# Design review: a minibinder for a DUF3135 protein

The target is a DUF3135 domain-containing protein from Comamonadaceae. Its site is a largely helical surface where aliphatic and aromatic side chains are bordered by charged ones.

Target sequence: MSAAQYRAERAQRLLEDPLLQEARQTVIQALQSEVLSLPLGERERREAAVAMLKGAEQFFRVFELVMDGYKLERAELTNAAQIQARHHAIEERMRNG

The binder has 87 residues and meets this site with two helices and the loop between them.

Starting sequence: MRKLSKEEKSEVIDELIEFAEEIFGGDSEDFAGFSNEEKLEIFYFLYLLFKRLFRTNPGNPRLKRYLVKINAQIEHLERALEEAKRK

This is the structural model for those sequences.
């Protein structure tokens, strides 16, 4: 088992863990609620909450990069269309519920 | 119904901390391509995530230590970003 494959399997195991999923959902939902409920005069607080939500997106993109890293080492020659198709399929699934 | 034991939760948290230190550490190739602003945003979220885990699992000593490390990284990155703004 390569180091990249080991890291990918560990990242997937952690991402699927119910303890992490619960903490992730709780934190993200609290941040989203804060952004929506803060008064207009609390610009600095709202900007901080948005920055933390961006951080959440980047944190979990790193998990995805690690999980796909073994395949990406081989797939750097794969054209952008395959990545784009995956992105479109995900968007369609999210729209249909 | 079936809940993870205190020891099982602690093992998951330890593994998550090890993963985070490897990936978000100073010599991580996975993190090297991020700007200081992006790194700060990630560490802001890490702080909230691990603080939530600490509230529900306060007996894990590695959690307390890692929260201190996260906060130190935030302070470092905030100073670096302020210095870059000046000149």
């Amino acid at each position: 088992m390569s180091a990249a494959q080991y890291r990918a399997e560990r990242a997937q195991r952690l991402l699927e863990d119910p303890l992490l999923q619960e903490a992730r959902q709780t934190v993200i939902q609290a941040l989203q609620s804060e952004v929506l409920s803060l008064p207009l005069g609390e610009r600095e607080r709202r900007e901080a909450a948005v920055a933390m939500l961006k951080g959440a997106e980047q944190f979990f993109r790193v998990f995805e990069l690690v999980m796909d890293g073994y395949k990406l080492e081989r797939a750097e020659l794969t054209n952008a269309a395959q990545i784009q198709a995956r992105h479109h399929a995900i968007e369609e699934r999210m729209r249909n519920g | 119904m079936r809940k993870l034991s205190k020891e099982e939760k602690s093992e998951v948290i330890d593994e998550l901390i090890e993963f985070a230190e490897e990936i978000f550490g100073g010599d991580s190739e996975d993190f090297a391509g991020f700007s200081n602003e992006e790194k700060l945003e990630i560490f802001y979220f890490l702080y909230l995530l691990f603080k939530r885990l600490f509230r529900t699992n306060p007996g894990n000593p590695r959690l307390k230590r890692y929260l201190v490390k996260i906060n130190a990284q935030i302070e470092h990155l905030e100073r670096a970003l302020e210095e870059a703004k000046r000149k």

All structures and mutation effects here are computed, not measured. Each round mutates the best design so far, and only predicted improvements carry forward.

## The surface from target Arg10 to Val27

Round 1 makes Leu53→Lys in the binder's second helix, where leucine rests against target Leu19 and Ala23. Compared with the starting design, this produces far looser predicted binding. The variant cannot be placed reliably, probably because a charge is costly to bury against these nonpolar partners.

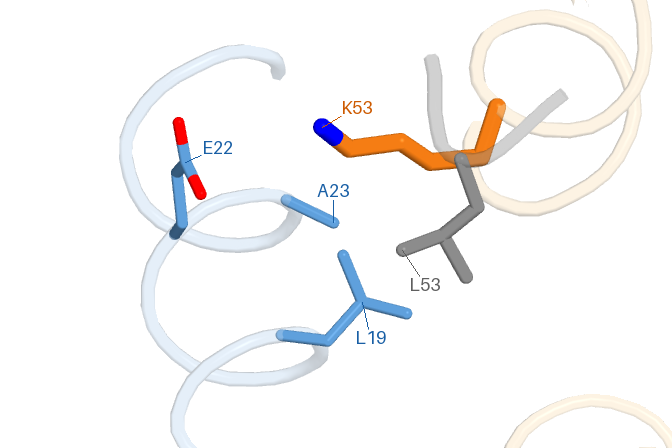
Leu53→Lys near target Leu19, Glu22 and Ala23, with the old side chain gray, the new one orange and target residues blue. Dashes in these pictures mark polar contacts in a single prediction; the text counts only contacts that most of the models share.

Round 2 pairs Glu15→Val with Phe19→Ile in the first helix. The glutamate forms a salt bridge with target Arg13, while the ring touches target Arg10, Ala11, Leu14 and Phe63. The variant's modelled hold is far looser than the starting design's. No dependable arrangement emerges; losing the broad ring is a plausible cause, but either mutation could be responsible.

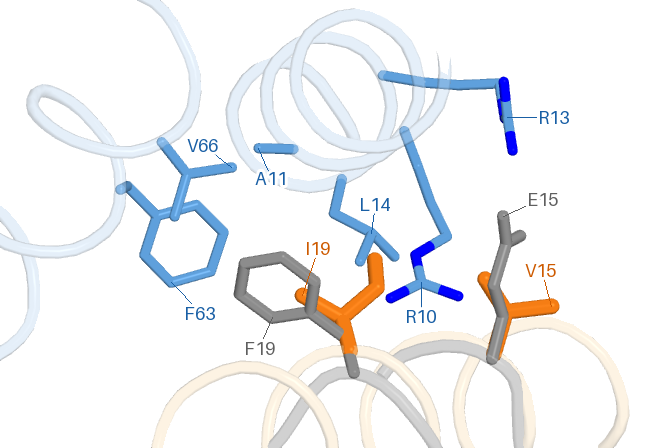
Glu15→Val and Phe19→Ile, overlaid on the earlier pose, near target Arg10, Arg13, Leu14 and Phe63.

Round 3 tries Arg52→His in the second helix, where arginine pairs with target Glu22 and lies against target Ala23, Thr26 and Val27. Carrying histidine, the binder improves in predicted binding and becomes the best design so far. Histidine keeps that packing and hydrogen-bonds to target Glu22, while binder Ile42 gains contact with target Phe59. A compact ring may fit here with less loss of flexibility.

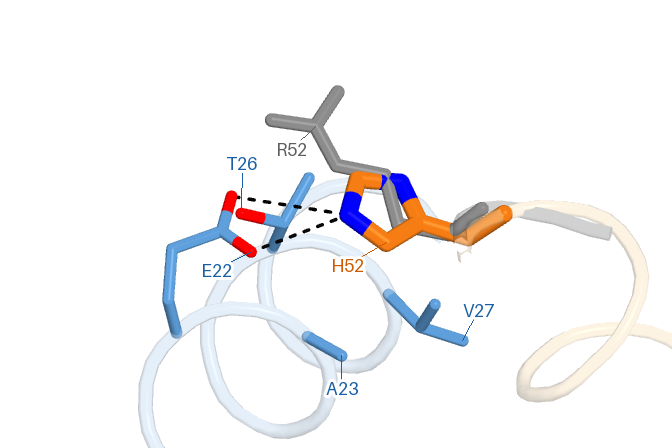
Arg52→His beside target Glu22, Ala23, Thr26 and Val27.

## The interface margins and the binder's amino terminus

Round 4 combines Glu18→Asp and Glu41→Asp, one in each helix. Binder Glu18 forms a salt bridge with target Arg10, and binder Glu41 touches target Ala51 and Lys54. The pair produces predicted binding equivalent to the best design so far. Asp18 has no lasting contact and Asp41 keeps only target Ala51, suggesting that the longer reach adds little.

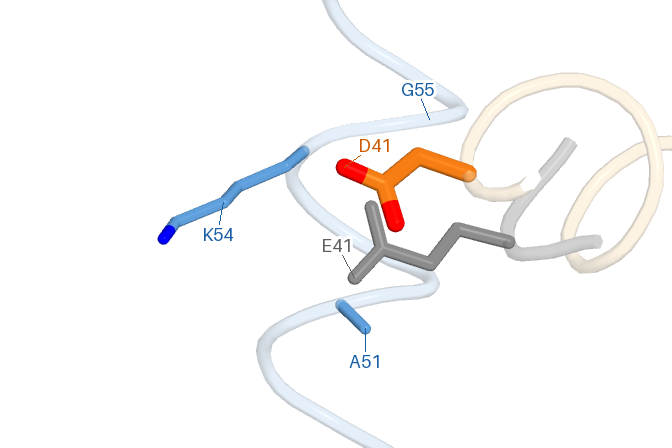
Glu41→Asp beside target Ala51, Lys54 and Gly55.

Round 5 makes Met1→Ser at the binder's tip, which has no stable contact with the target. The predicted hold is firmer, and Ser1 is kept alongside His52. Serine makes no stable contact either, so the contacts do not explain the gain.

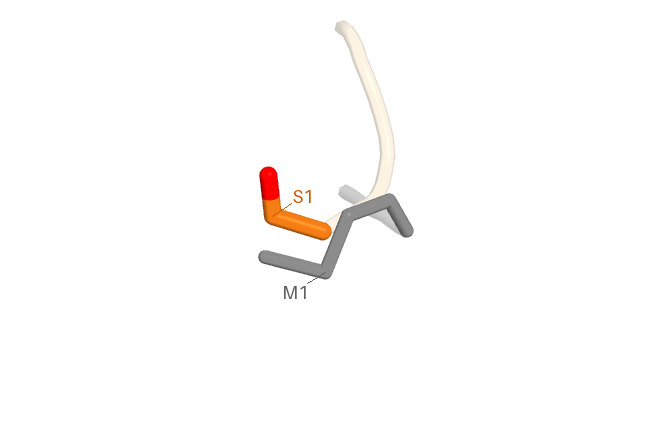
Met1→Ser, with no target residue close enough to draw.

Round 6 introduces Leu48→Pro and Thr56→Ile in the second helix. The leucine touches target Val27, Leu31 and Met52; the threonine has no regular partner. With both, the binder is essentially unchanged in predicted binding. Proline retains target Val27 and Met52, and isoleucine grazes target Leu19 and Glu22. Proline usually disrupts helices, so this apparent tolerance deserves caution.

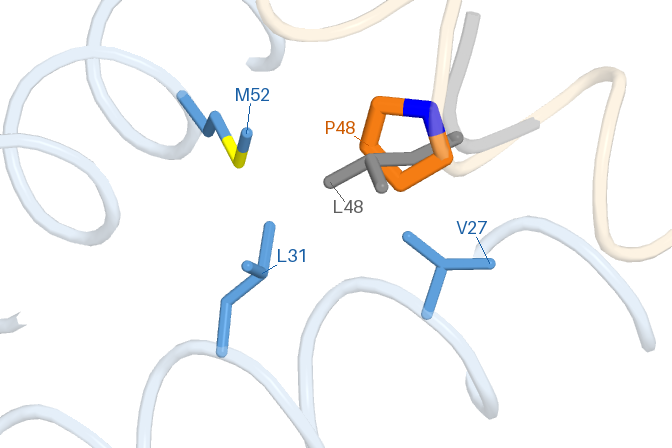
Leu48→Pro against target Val27, Leu31 and Met52.

Round 7 tests Leu4→Tyr in the binder's opening loop, where leucine only brushes target Asp17 and Leu19. It produces about the same computed binding as the best design so far. Tyrosine leans on both and hydrogen-bonds to the aspartate, but at this edge the bond may merely replace one with water.

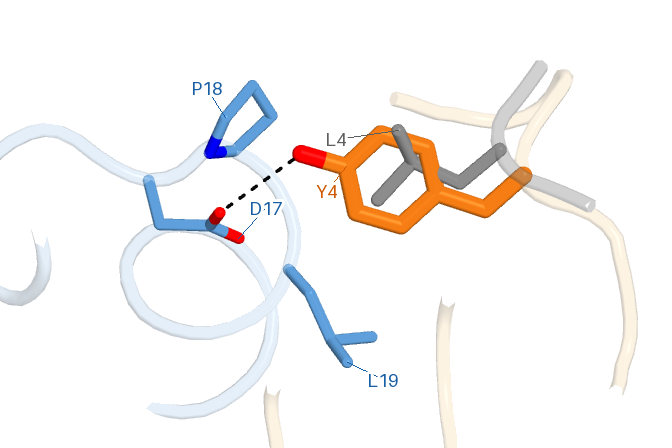
Leu4→Tyr near target Asp17, Pro18 and Leu19.

## Around target Leu14, Leu20 and Phe59

Round 8 makes Leu49→Ser in the second helix, where leucine meets target Leu20, Ala23 and Phe59. Against the best design so far, the modelled hold is far looser. Serine only skims target Ala23, Arg24 and Val27, and contacts shift elsewhere, including those of binder Phe45. The small polar group probably leaves a hydrophobic space unfilled.

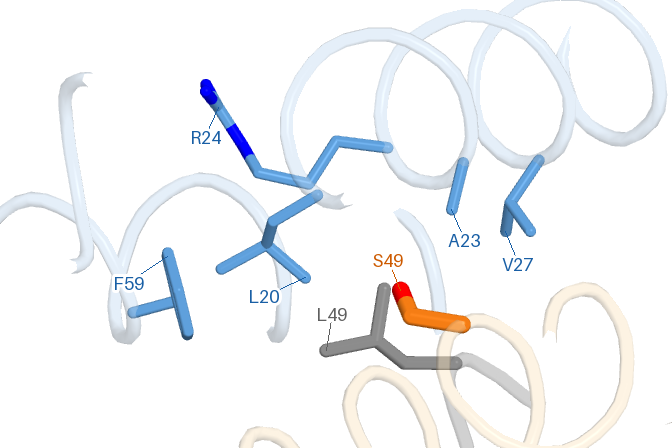
Leu49→Ser among target Leu20, Ala23, Arg24, Val27 and Phe59.

Round 9 joins Leu16→Asn in the first helix with Asp30→Gln in the connecting loop. The leucine contacts target Leu14 and Leu20, and the aspartate pairs with target Arg7. Carrying both, the binder is impaired in predicted binding. Asparagine loses target Leu14, while glutamine moves to target Leu65 and Val66. An amide among leucines is the likelier cost, though neither mutation is tested alone.

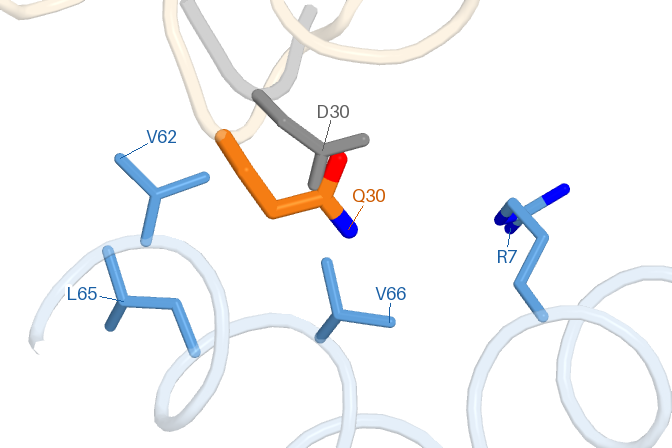
Asp30→Gln with target Arg7, Val62, Leu65 and Val66.

Round 10 tries Glu15→Gln, replacing a first-helix residue that touches target Arg10 and Leu14 and pairs with target Arg13. The result is equivalent predicted binding. Glutamine keeps just a faint contact with target Leu14, so the salt bridge appears dispensable.

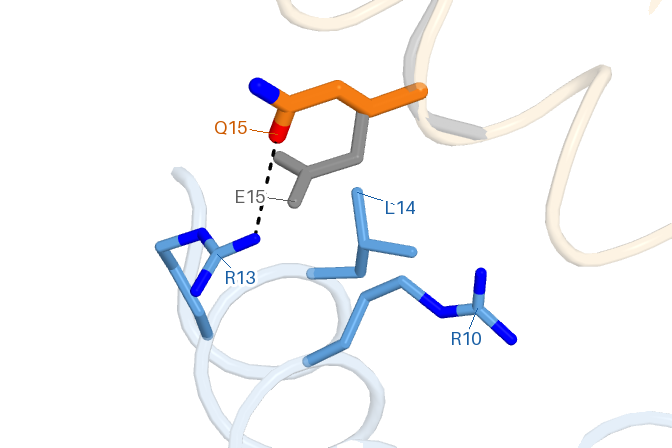
Glu15→Gln near target Arg10, Arg13 and Leu14.

Round 11 makes Ile42→Thr in the second helix, where isoleucine lies against target Gln58. The expected hold is neither firmer nor looser than that of the best design so far. Threonine hydrogen-bonds to that glutamine and touches target Phe59, perhaps offsetting its smaller nonpolar surface.

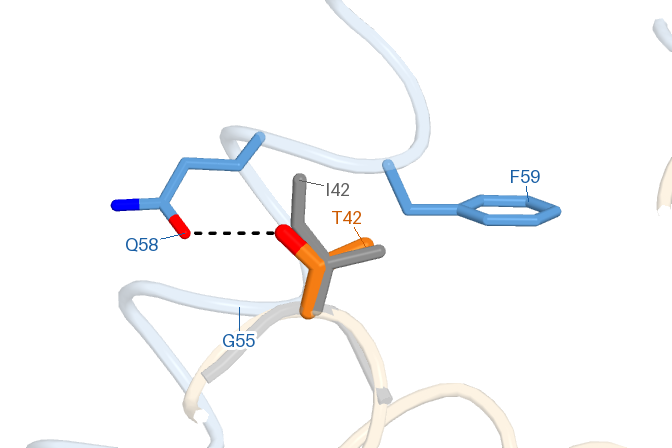
Ile42→Thr beside target Gly55, Gln58 and Phe59.

## Along the binder's first helix

Round 12 combines Val12→Asn and Ile13→Phe. Both original residues contact target Leu19, and the valine also meets target Asp17. With this pair, the binder is weaker in predicted binding. Asparagine hydrogen-bonds to the aspartate but leaves target Leu19, as does binder Leu53, while phenylalanine stays against it. Disturbed packing around that leucine may be the cost, from either mutation or both.

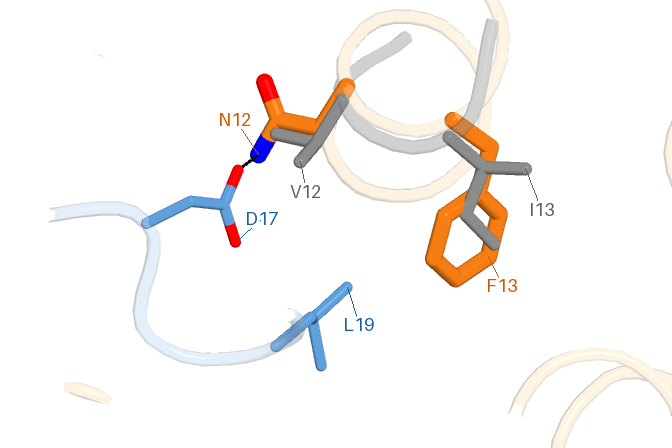
Val12→Asn and Ile13→Phe near target Asp17 and Leu19, with the old binder overlaid on the new pose.

Round 13 tests Glu22→Asp, where the binder's glutamate forms salt bridges with target Arg7 and Arg10. It produces computed binding comparable to the best design so far. Both bridges persist, suggesting that either length of acid serves.

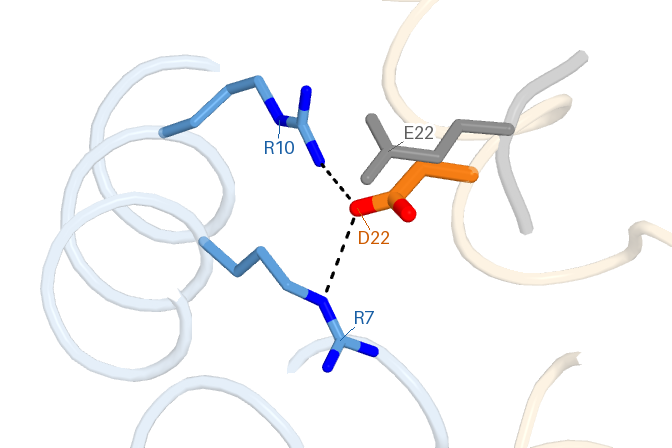
Binder Glu22→Asp facing target Arg7 and Arg10.

Round 14 makes Glu15→Tyr, again replacing the glutamate beside target Arg10, Arg13 and Leu14. The variant's predicted hold is looser. Tyrosine touches all three but forms no salt bridge. Because glutamine also loses the bridge with no evident penalty, the ring's bulk is the more plausible problem.

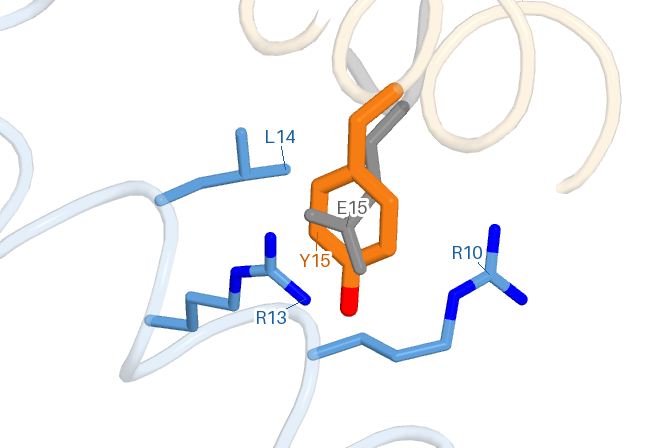
Glu15→Tyr against target Arg10, Arg13 and Leu14.

## Target Arg7 and the stretch from Phe59 to Val66

Round 15 places Asp30→Tyr in the connecting loop, where aspartate pairs with target Arg7. Carrying tyrosine, the binder is about unchanged in modelled binding. A hydrogen bond to that arginine and contact with target Val66 may compensate for the missing salt bridge.

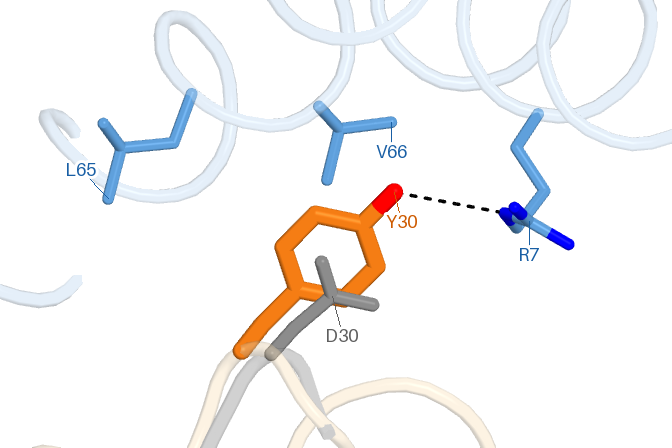
Asp30→Tyr near target Arg7, Leu65 and Val66.

Round 16 pairs Leu4→Lys with Phe19→Trp. The leucine lightly touches target Asp17 and Leu19; the phenylalanine sits against target Arg10, Ala11, Leu14 and Phe63. Together they produce predicted binding equivalent to the best design so far. Lysine forms a salt bridge with target Asp17, and tryptophan adds target Phe59 and Val62 to the old ring's partners. There seems to be room for a larger aromatic, although the added contacts bring no net gain.

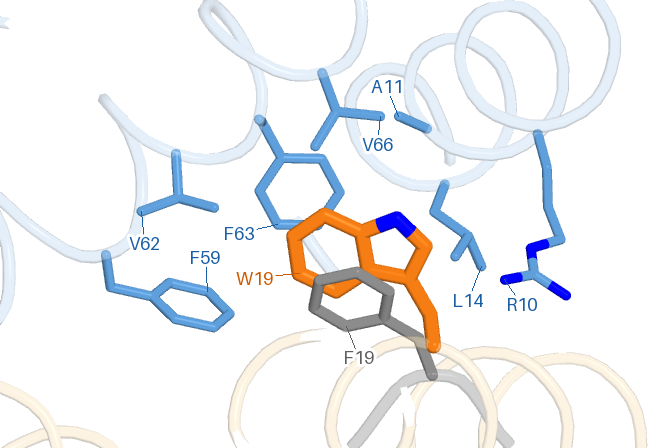
Phe19→Trp among target Arg10, Ala11, Leu14, Phe59, Val62 and Phe63.

Round 17 combines Asp30→Glu in the loop with Leu46→Met in the second helix. The aspartate pairs with target Arg7, and the leucine touches target Phe59. The predicted hold is firmer, and both mutations are kept. Glutamate trades the salt bridge for contact with target Leu65 and Val66, while methionine stays on target Phe59. Longer reach in the loop or a more adaptable fit against the ring could help. Neither is isolated, and glutamine reaches the same partners as glutamate in round 9, where that variant fares worse.

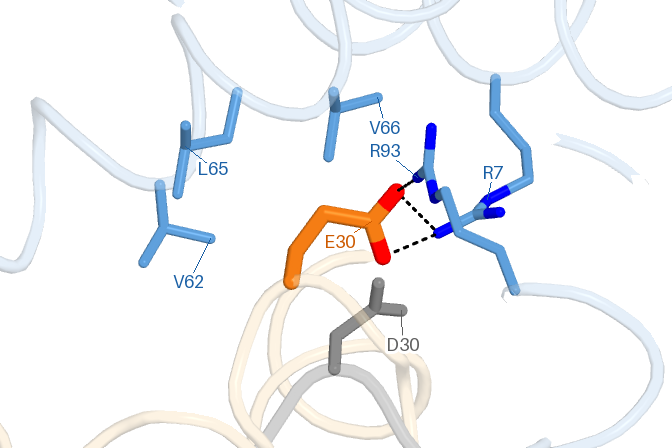
Asp30→Glu with target Arg7, Val62, Leu65, Val66 and Arg93.

## The whole interface

The overall best design carries Met1→Ser, Asp30→Glu, Leu46→Met and Arg52→His. It is predicted to bind far better than the starting design, with a confidently modelled interface.

Final sequence: SRKLSKEEKSEVIDELIEFAEEIFGGDSEEFAGFSNEEKLEIFYFMYLLFKHLFRTNPGNPRLKRYLVKINAQIEHLERALEEAKRK

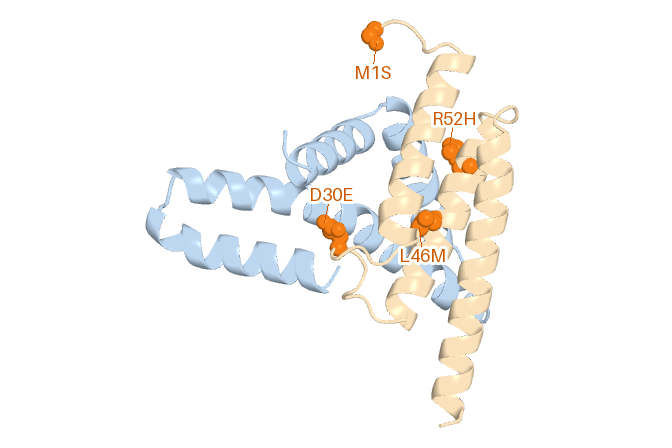
The final complex, with the target pale blue, the binder pale orange and side chains that differ from the start as orange spheres.

The predictions favor a continuous hydrophobic face over target Leu14, Leu19, Leu20, Ala23 and Phe59. Binder Leu49 and Leu53 have the clearest support. Paired mutations suggest, less firmly, aliphatic residues at binder positions 12, 13 and 16 and an aromatic at 19. Binder Phe24 and Phe45 also cover target Phe59, but remain untested.

Around this face, the predictions favor histidine at binder position 52, and Glu30 together with Met46. Either acid at binder position 22 reaches target Arg7 and Arg10, and position 15 accepts glutamate or glutamine. Binder Ser1 is favored without a structural explanation.

They argue against lysine at binder position 53, serine at 49, tyrosine at 15 and, tentatively, asparagine at 12 or 16. Extra polar contacts at the margins bring little predicted benefit, so the nonpolar packing is the first thing to preserve.